Student: The target is a cadherin domain of human protocadherin-15, a protein of the tip links in inner-ear hair cells.

Its sequence: RPLTYQAAIPELRTPEELNPIIVTPPIQAIDQDRNIQPPSDRPGILYSILVGTPEDYPRFFHMHPRTAELSLLEPVNRDFHQKFDLVIKAEQDNGHPLPAFAGLHIEILDENNQSPYF

The starting binder, a nanobody: EVQLVESGGGVVQPGGSLRLSCAASGFTFRYVEMAWYRQAAGIERELIASIDYDGDTNYVDSVKGRFTISRDNSENTMYLQMNSLRAEDTGLYYCARILYPGGEPYYWGQGTLVTVSS

Co-folded model of the target and the binder:
Amino acid sequence: RPLTYQAAIPELRTPEELNPIIVTPPIQAIDQDRNIQPPSDRPGILYSILVGTPEDYPRFFHMHPRTAELSLLEPVNRDFHQKFDLVIKAEQDNGHPLPAFAGLHIEILDENNQSPYF
Amino acid sequence: EVQLVESGGGVVQPGGSLRLSCAASGFTFRYVEMAWYRQAAGIERELIASIDYDGDTNYVDSVKGRFTISRDNSENTMYLQMNSLRAEDTGLYYCARILYPGGEPYYWGQGTLVTVSS
């Protein structure tokens, strides 16, 4: 069963205040061809957000294609967006085997919330 | 709040040049795809040029070789250098932020007018 990655960010904060977004566990895909090529020739992993809900998620999130680092693009207002559910794609950059998919849940925290979360 | 503010429009003779600027604020400019659109009287807005996160550019055939899109991530500004201007280049030029690769713009500027006439 695939893992669902988790993140939580407070509403109404600027990208400068929050980036990079902490994802738990850290997003990482395993290269299944590890024993075939020398390290200098080994294809890398390309990460992207394939789809998500709500559909306007691209207003808010960017994923770095090489590191999977998640960045906020503009502040989120919890009155309109309480959560996001995204599908992350990981594929080799040589056009070979089937991509891998994982879920990413992002919870938007009420600005008045005082308790930390795990 | 997201703002896109175009400037640099004006009146120019055929064969002349103009440089348009789009100052962006309210979002993480360096991670988003940006585009220029043009609207002539009585016509829908049409894509002219786009520039993605990595600096890859695309142009429609009618402006290729004459127009150059660029970005300065340190100034949160996109540019359109327009050379060899023709009467058919007259119109309102809009800065746009693209949400999906190859998708429709979500945020628009107010437009800056370019008039090419004798």

What is the site like?

Tutor: Numbering runs sequentially along each chain, with no antibody scheme. The target offers His62, Ser71 and Leu72 on strands, Leu73 and Glu74 in a loop, and Pro15, Pro58 and Arg59 in helices. The binder's CDR1 loop lies over target Leu73, while CDR3 faces target Arg59 and Glu74. Every structure and change in binding here is predicted, and none is measured. Each step is compared with the parent, the best design so far.

Student: The first edit is I98L in CDR3, where the isoleucine has no lasting contact with the target. What happens?

Tutor: It is expected to help, and the variant becomes the parent. Leu98 makes no lasting contact either, so the contacts don't explain the gain.

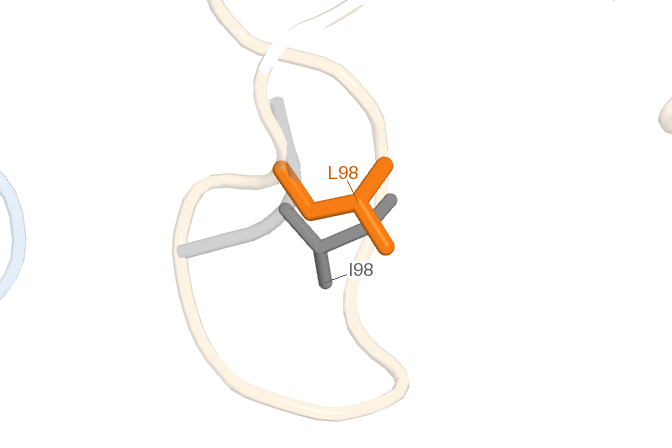
The I98L edit, with the old side chain gray and the new one orange; target residues, blue in close-ups, are too distant to appear. Each close-up shows one of several predicted models, with close polar atoms joined by dashes; the text counts only contacts that most of the models share.

Student: And T28V in CDR1? The threonine rests on target Leu73 and hydrogen-bonds to the backbone of Leu72 and Leu73.

Tutor: The predicted effect is positive, and the edit is kept. Valine retains the packing and the backbone-to-backbone hydrogen bond with target Leu73 and reaches Pro15, although binder Val32 slips off Leu73. The added nonpolar contact may make up for the lost hydroxyl.

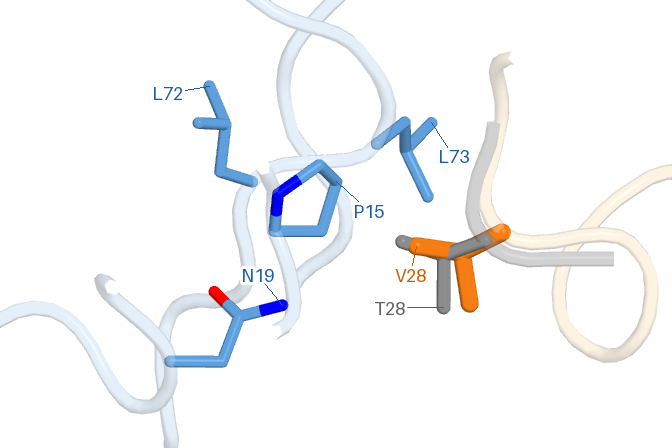
T28V with target Pro15, Asn19, Leu72 and Leu73.

Student: Next come V28S and Y53L. Binder Val28 touches target Pro15 and Leu73, and Tyr53 in CDR2 leans on target His62.

Tutor: The predicted effect is neutral, so the parent stays. Serine keeps valine's contacts, while Leu53 only grazes target His62. Binder Val32 regains target Leu73, and binder Tyr106 loses its hydrogen bond to target Arg59. Small gains and losses may cancel.

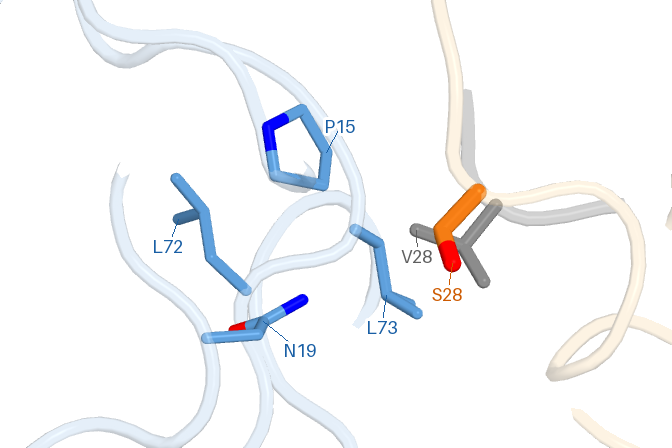
V28S with target Pro15, Asn19, Leu72 and Leu73.

Student: What about R97H? This CDR3 arginine forms a salt bridge with target Glu74 and a hydrogen bond to the backbone of Arg59.

Tutor: It is expected to hurt badly, and is dropped. The binder can no longer be placed reliably. Histidine is shorter and mostly uncharged, so it probably cannot link those two parts of the target.

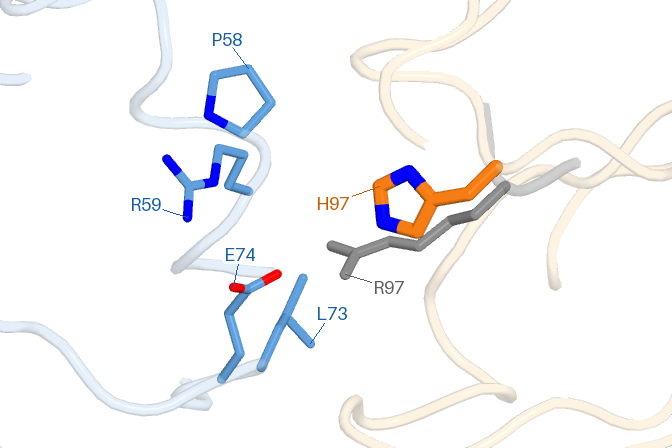
R97H with target Pro58, Arg59, Leu73 and Glu74.

Student: Then Y31Q with Y53V? Tyr31 in CDR1 covers target His62, Ser71 and Leu73, and binder Tyr53 shares that histidine.

Tutor: The predicted effect is strongly negative, and the parent stands. There is no trustworthy structure to read. Removing both rings may strip too much packing from around target His62, but neither edit can be singled out.

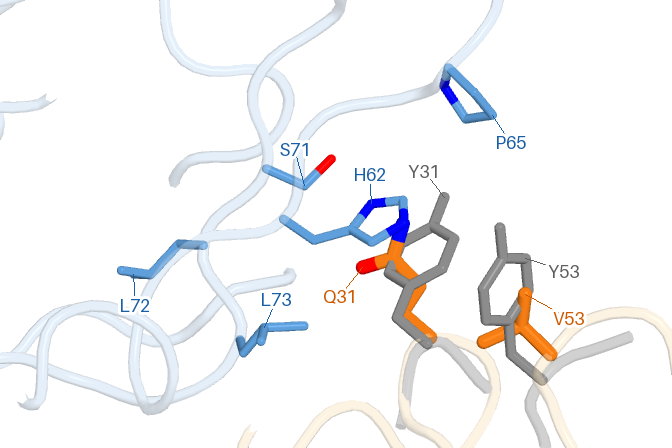
Y31Q and Y53V with target His62, Pro65, Ser71, Leu72 and Leu73.

Student: Y31L replaces the same CDR1 ring, alongside Y106K in CDR3. Binder Tyr106 lies against target Arg59 and hydrogen-bonds to it.

Tutor: Together they are expected to hurt, so neither is kept. Leu31 holds target His62 and Leu73 but loses Ser71, while binder Val32 returns to Leu73. Lys106 still touches target Arg59, bringing two positive charges together. Repulsion and reduced coverage could both contribute.

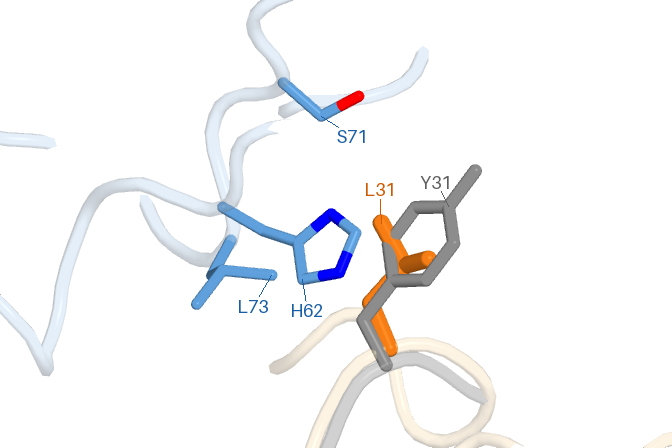
Y31L with target His62, Ser71 and Leu73.

Student: Suppose those two tyrosines, one over target His62 and one on Arg59, change through Y31Q and Y106E.

Tutor: A large negative effect is predicted, and the pair is discarded. Glutamate might seem a natural partner for arginine, but no dependable arrangement emerges to show such a pairing. Both variants with Gln31 fare very poorly, which casts suspicion on it without isolating it.

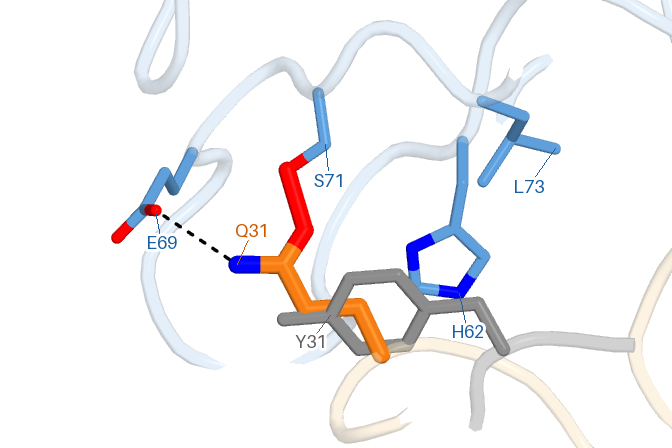
Y31Q with target His62, Glu69, Ser71 and Leu73.

Student: What does Y106F do alone? It takes just the hydroxyl from the tyrosine that meets target Arg59.

Tutor: That is expected to hurt, so tyrosine stays. Phenylalanine still lies against target Arg59 but makes no hydrogen bond, suggesting that the hydroxyl is useful in this parent.

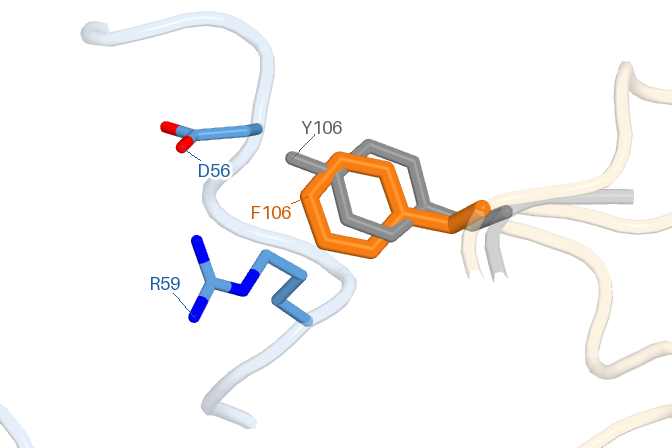
Y106F with target Asp56 and Arg59.

Student: Now F27Y and Y107P. Phe27 in CDR1 brushes target Leu73 and Glu74. Tyr107 in CDR3 hydrogen-bonds to target Arg59 and Glu74, and rests against the latter.

Tutor: The pair is expected to hurt severely and is not retained. The binder's placement becomes uncertain. Proline cannot supply tyrosine's hydrogen bonds and may distort the loop, though the extra hydroxyl at binder position 27 could also matter.

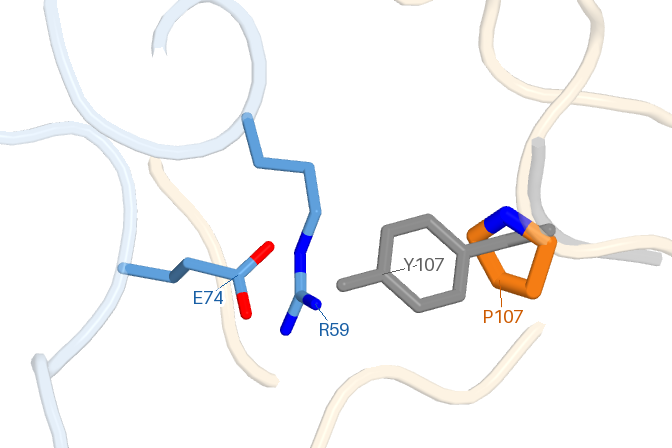
Y107P with target Arg59 and Glu74.

Student: How about G102N with G103R? Neither CDR3 glycine touches the target consistently.

Tutor: Here the predicted effect is positive, and both edits enter the parent. Neither new side chain settles on the target, although binder Val32 again meets target Leu73. Replacing flexible glycines might steady the loop, but that is conjecture.

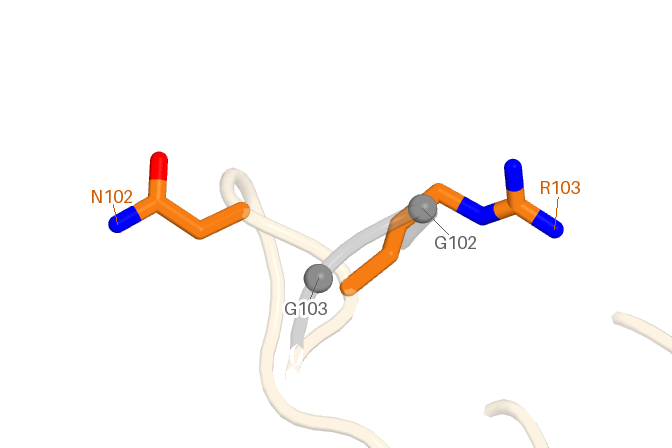
G102N and G103R, with the old binder laid onto the new pose and no target residue near enough to draw.

Student: The next step combines L99V and Y107V in CDR3. Leu99 sits against target Pro58 and Arg59, and Tyr107 bonds to target Arg59 and Glu74.

Tutor: The predicted effect is sharply negative, leaving the parent unchanged. Val99 reaches only target Pro58, and Val107 has no stable contact. The valines are probably too short, so the binder loses two holds on target Arg59 and one on Glu74.

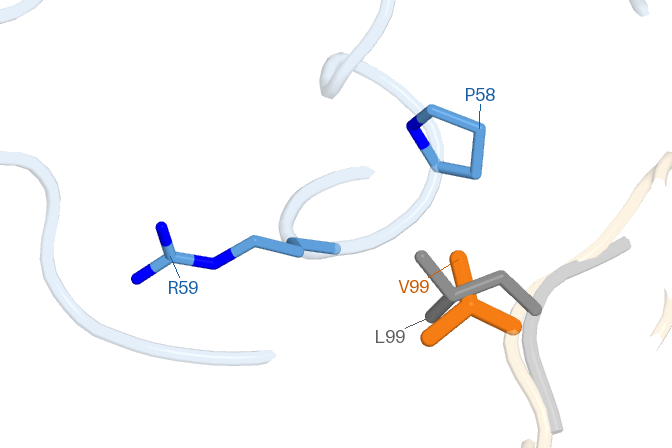
L99V with target Pro58 and Arg59.

Student: And Y31M with Y107K? That changes the ring over target His62, Ser71 and Leu73, and the one bonded to Arg59 and Glu74.

Tutor: They are expected to hurt and are left behind. Met31 keeps all three partners, but Lys107 finds none, even with negatively charged Glu74 on the target. The lost hydrogen bonds seem the likelier cause, though methionine may contribute.

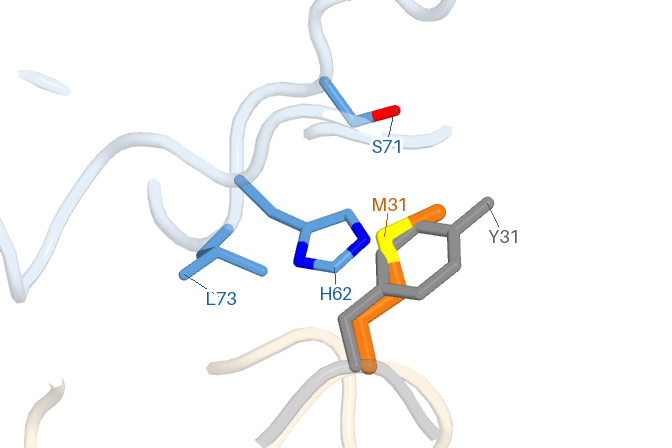
Y31M with target His62, Ser71 and Leu73.

Student: What of Y53L with Y107I? In this parent, Tyr53 touches target His62 and Pro65, and Tyr107 has the same two hydrogen bonds.

Tutor: The predicted effect is negative, so the parent holds. Leu53 scarcely reaches target His62, Ile107 has no regular partner, and binder Val32 leaves target Leu73. Since Y53L appears in an earlier neutral pair, losing binder Tyr107 is the more plausible explanation.

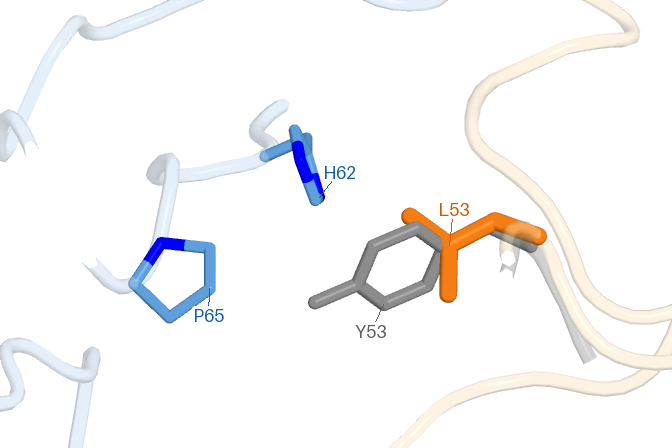
Y53L with target His62 and Pro65.

Student: Y106W enlarges a ring that, in the current parent, simply lies against target Arg59. How does it fare?

Tutor: It is expected to hurt, and is set aside. Tryptophan touches target Asp56 as well as Arg59, so the contacts don't account for the loss. Touching more of the target need not improve predicted binding.

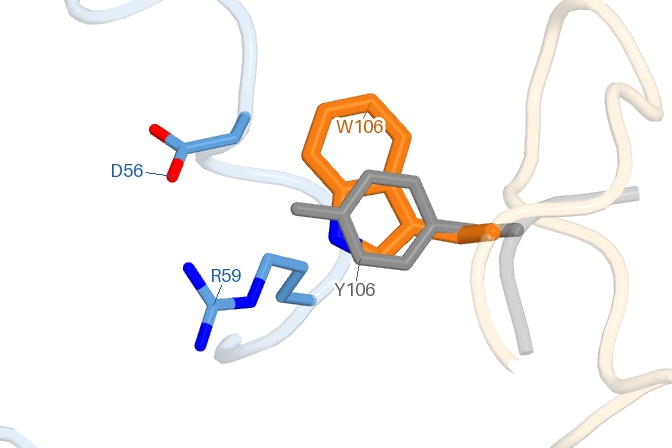
Y106W with target Asp56 and Arg59.

Student: Then Y31M with R97E? Binder Tyr31 covers target His62, Ser71 and Leu73, and binder Arg97 links target Glu74 to the backbone of Arg59.

Tutor: The predicted effect is very negative, and neither is adopted. No reliable complex emerges. Glutamate probably repels target Glu74, and since Met31 keeps its contacts in an earlier variant, the charge reversal is the stronger suspect.

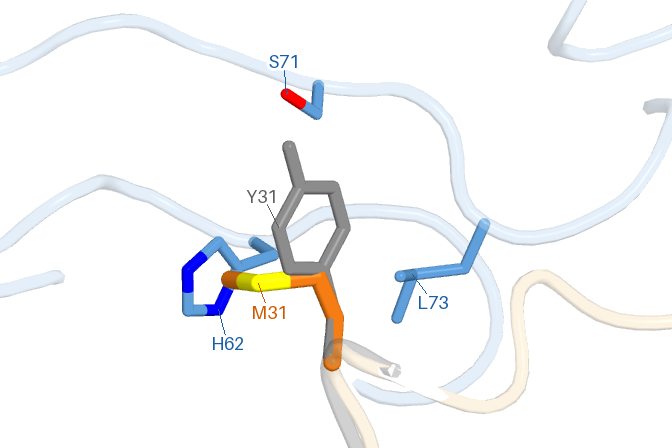
Y31M with target His62, Ser71 and Leu73, the variant laid onto the parent's pose.

Student: Next are V28T and Y53E. Binder Val28 meets target Pro15 and Leu73, while binder Tyr53 meets target His62 and Pro65.

Tutor: They are expected to make little difference, and the parent remains. Thr28 gives up target Pro15 and recovers its hydrogen bonds to the backbone of Leu72 and Leu73. Glu53 hydrogen-bonds to target His62. Polar contacts may roughly repay the lost packing.

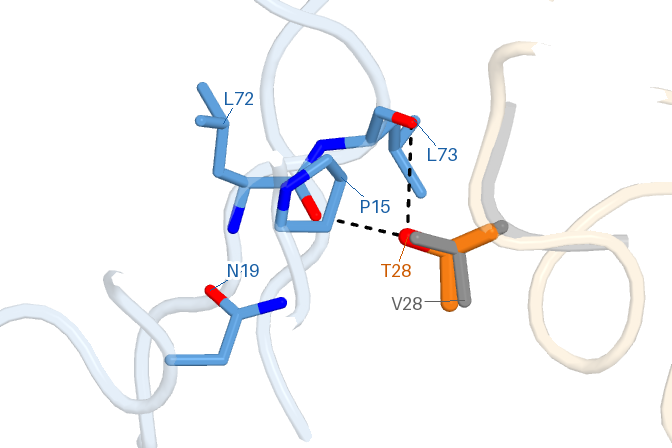
V28T with target Pro15, Asn19, Leu72 and Leu73.

Student: And Y53I with Y100L? Binder Tyr53 still rests on target His62 and Pro65, while Tyr100 in CDR3 skims target Ser48, Ile49 and Pro58.

Tutor: They are expected to help, and both join the parent. Ile53 just brushes target His62, and Leu100 does the same at target Pro58. These light contacts don't explain the gain, and neither edit can be credited alone.

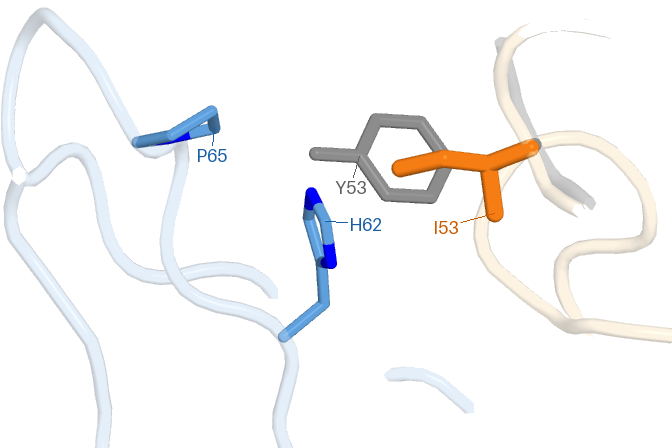
Y53I with target His62 and Pro65.

Student: What about Y31F, which takes the hydroxyl from the ring over target His62, Ser71 and Leu73?

Tutor: The predicted effect is neutral, so tyrosine stays. Phenylalanine covers the same residues, suggesting that the ring matters more than its hydroxyl.

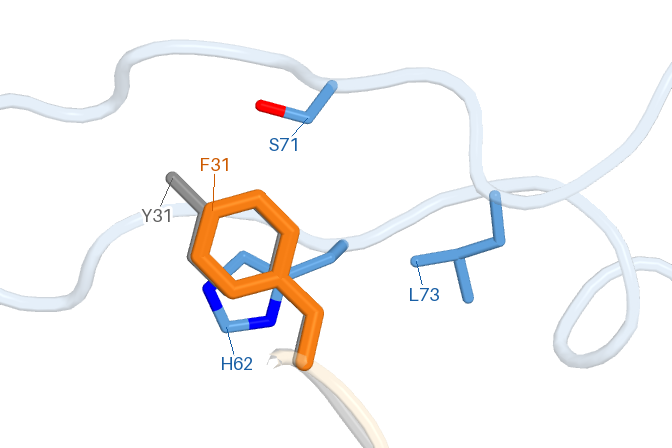
Y31F with target His62, Ser71 and Leu73.

Student: Which design comes out best overall?

Tutor: The one carrying T28V, Y53I, I98L, Y100L, G102N and G103R. It is predicted to bind far better than the start, and its interface is modelled with confidence.

Its sequence: EVQLVESGGGVVQPGGSLRLSCAASGFVFRYVEMAWYRQAAGIERELIASIDIDGDTNYVDSVKGRFTISRDNSENTMYLQMNSLRAEDTGLYYCARLLLPNREPYYWGQGTLVTVSS

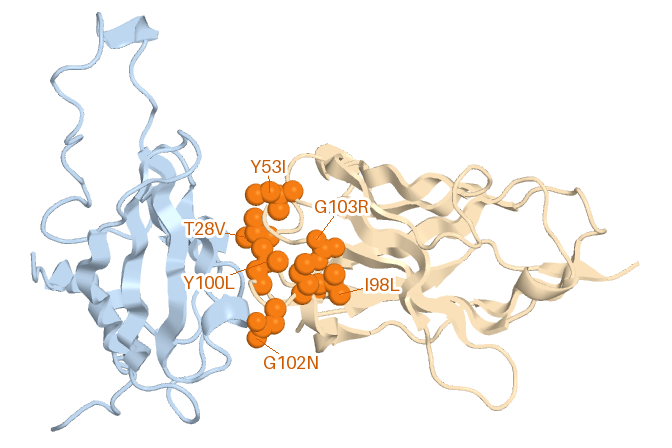
The whole final complex, with the target pale blue, the binder pale orange and the side chains that differ from the start as orange spheres.

Student: So what does this target want from a binder?

Tutor: At target Arg59 and Glu74, the predictions favor a polar network from CDR3: a long, positive Arg97 and a hydrogen-bonding Tyr107, with Leu99 and Tyr106 lying against the target arginine. Over target His62, Ser71 and Leu73, they favor an aromatic ring at binder position 31, with a small residue at 28 whose backbone bonds to target Leu73. Binder position 53 is more tolerant, and CDR3 positions with little or no contact can still bring gains.

They disfavor histidine at binder position 97, and phenylalanine or tryptophan at 106. From paired edits, and so less certainly, they also argue against a negative charge at 97, either charge at 106, a shorter side chain at 99, losing the ring at 31 and replacing Tyr107.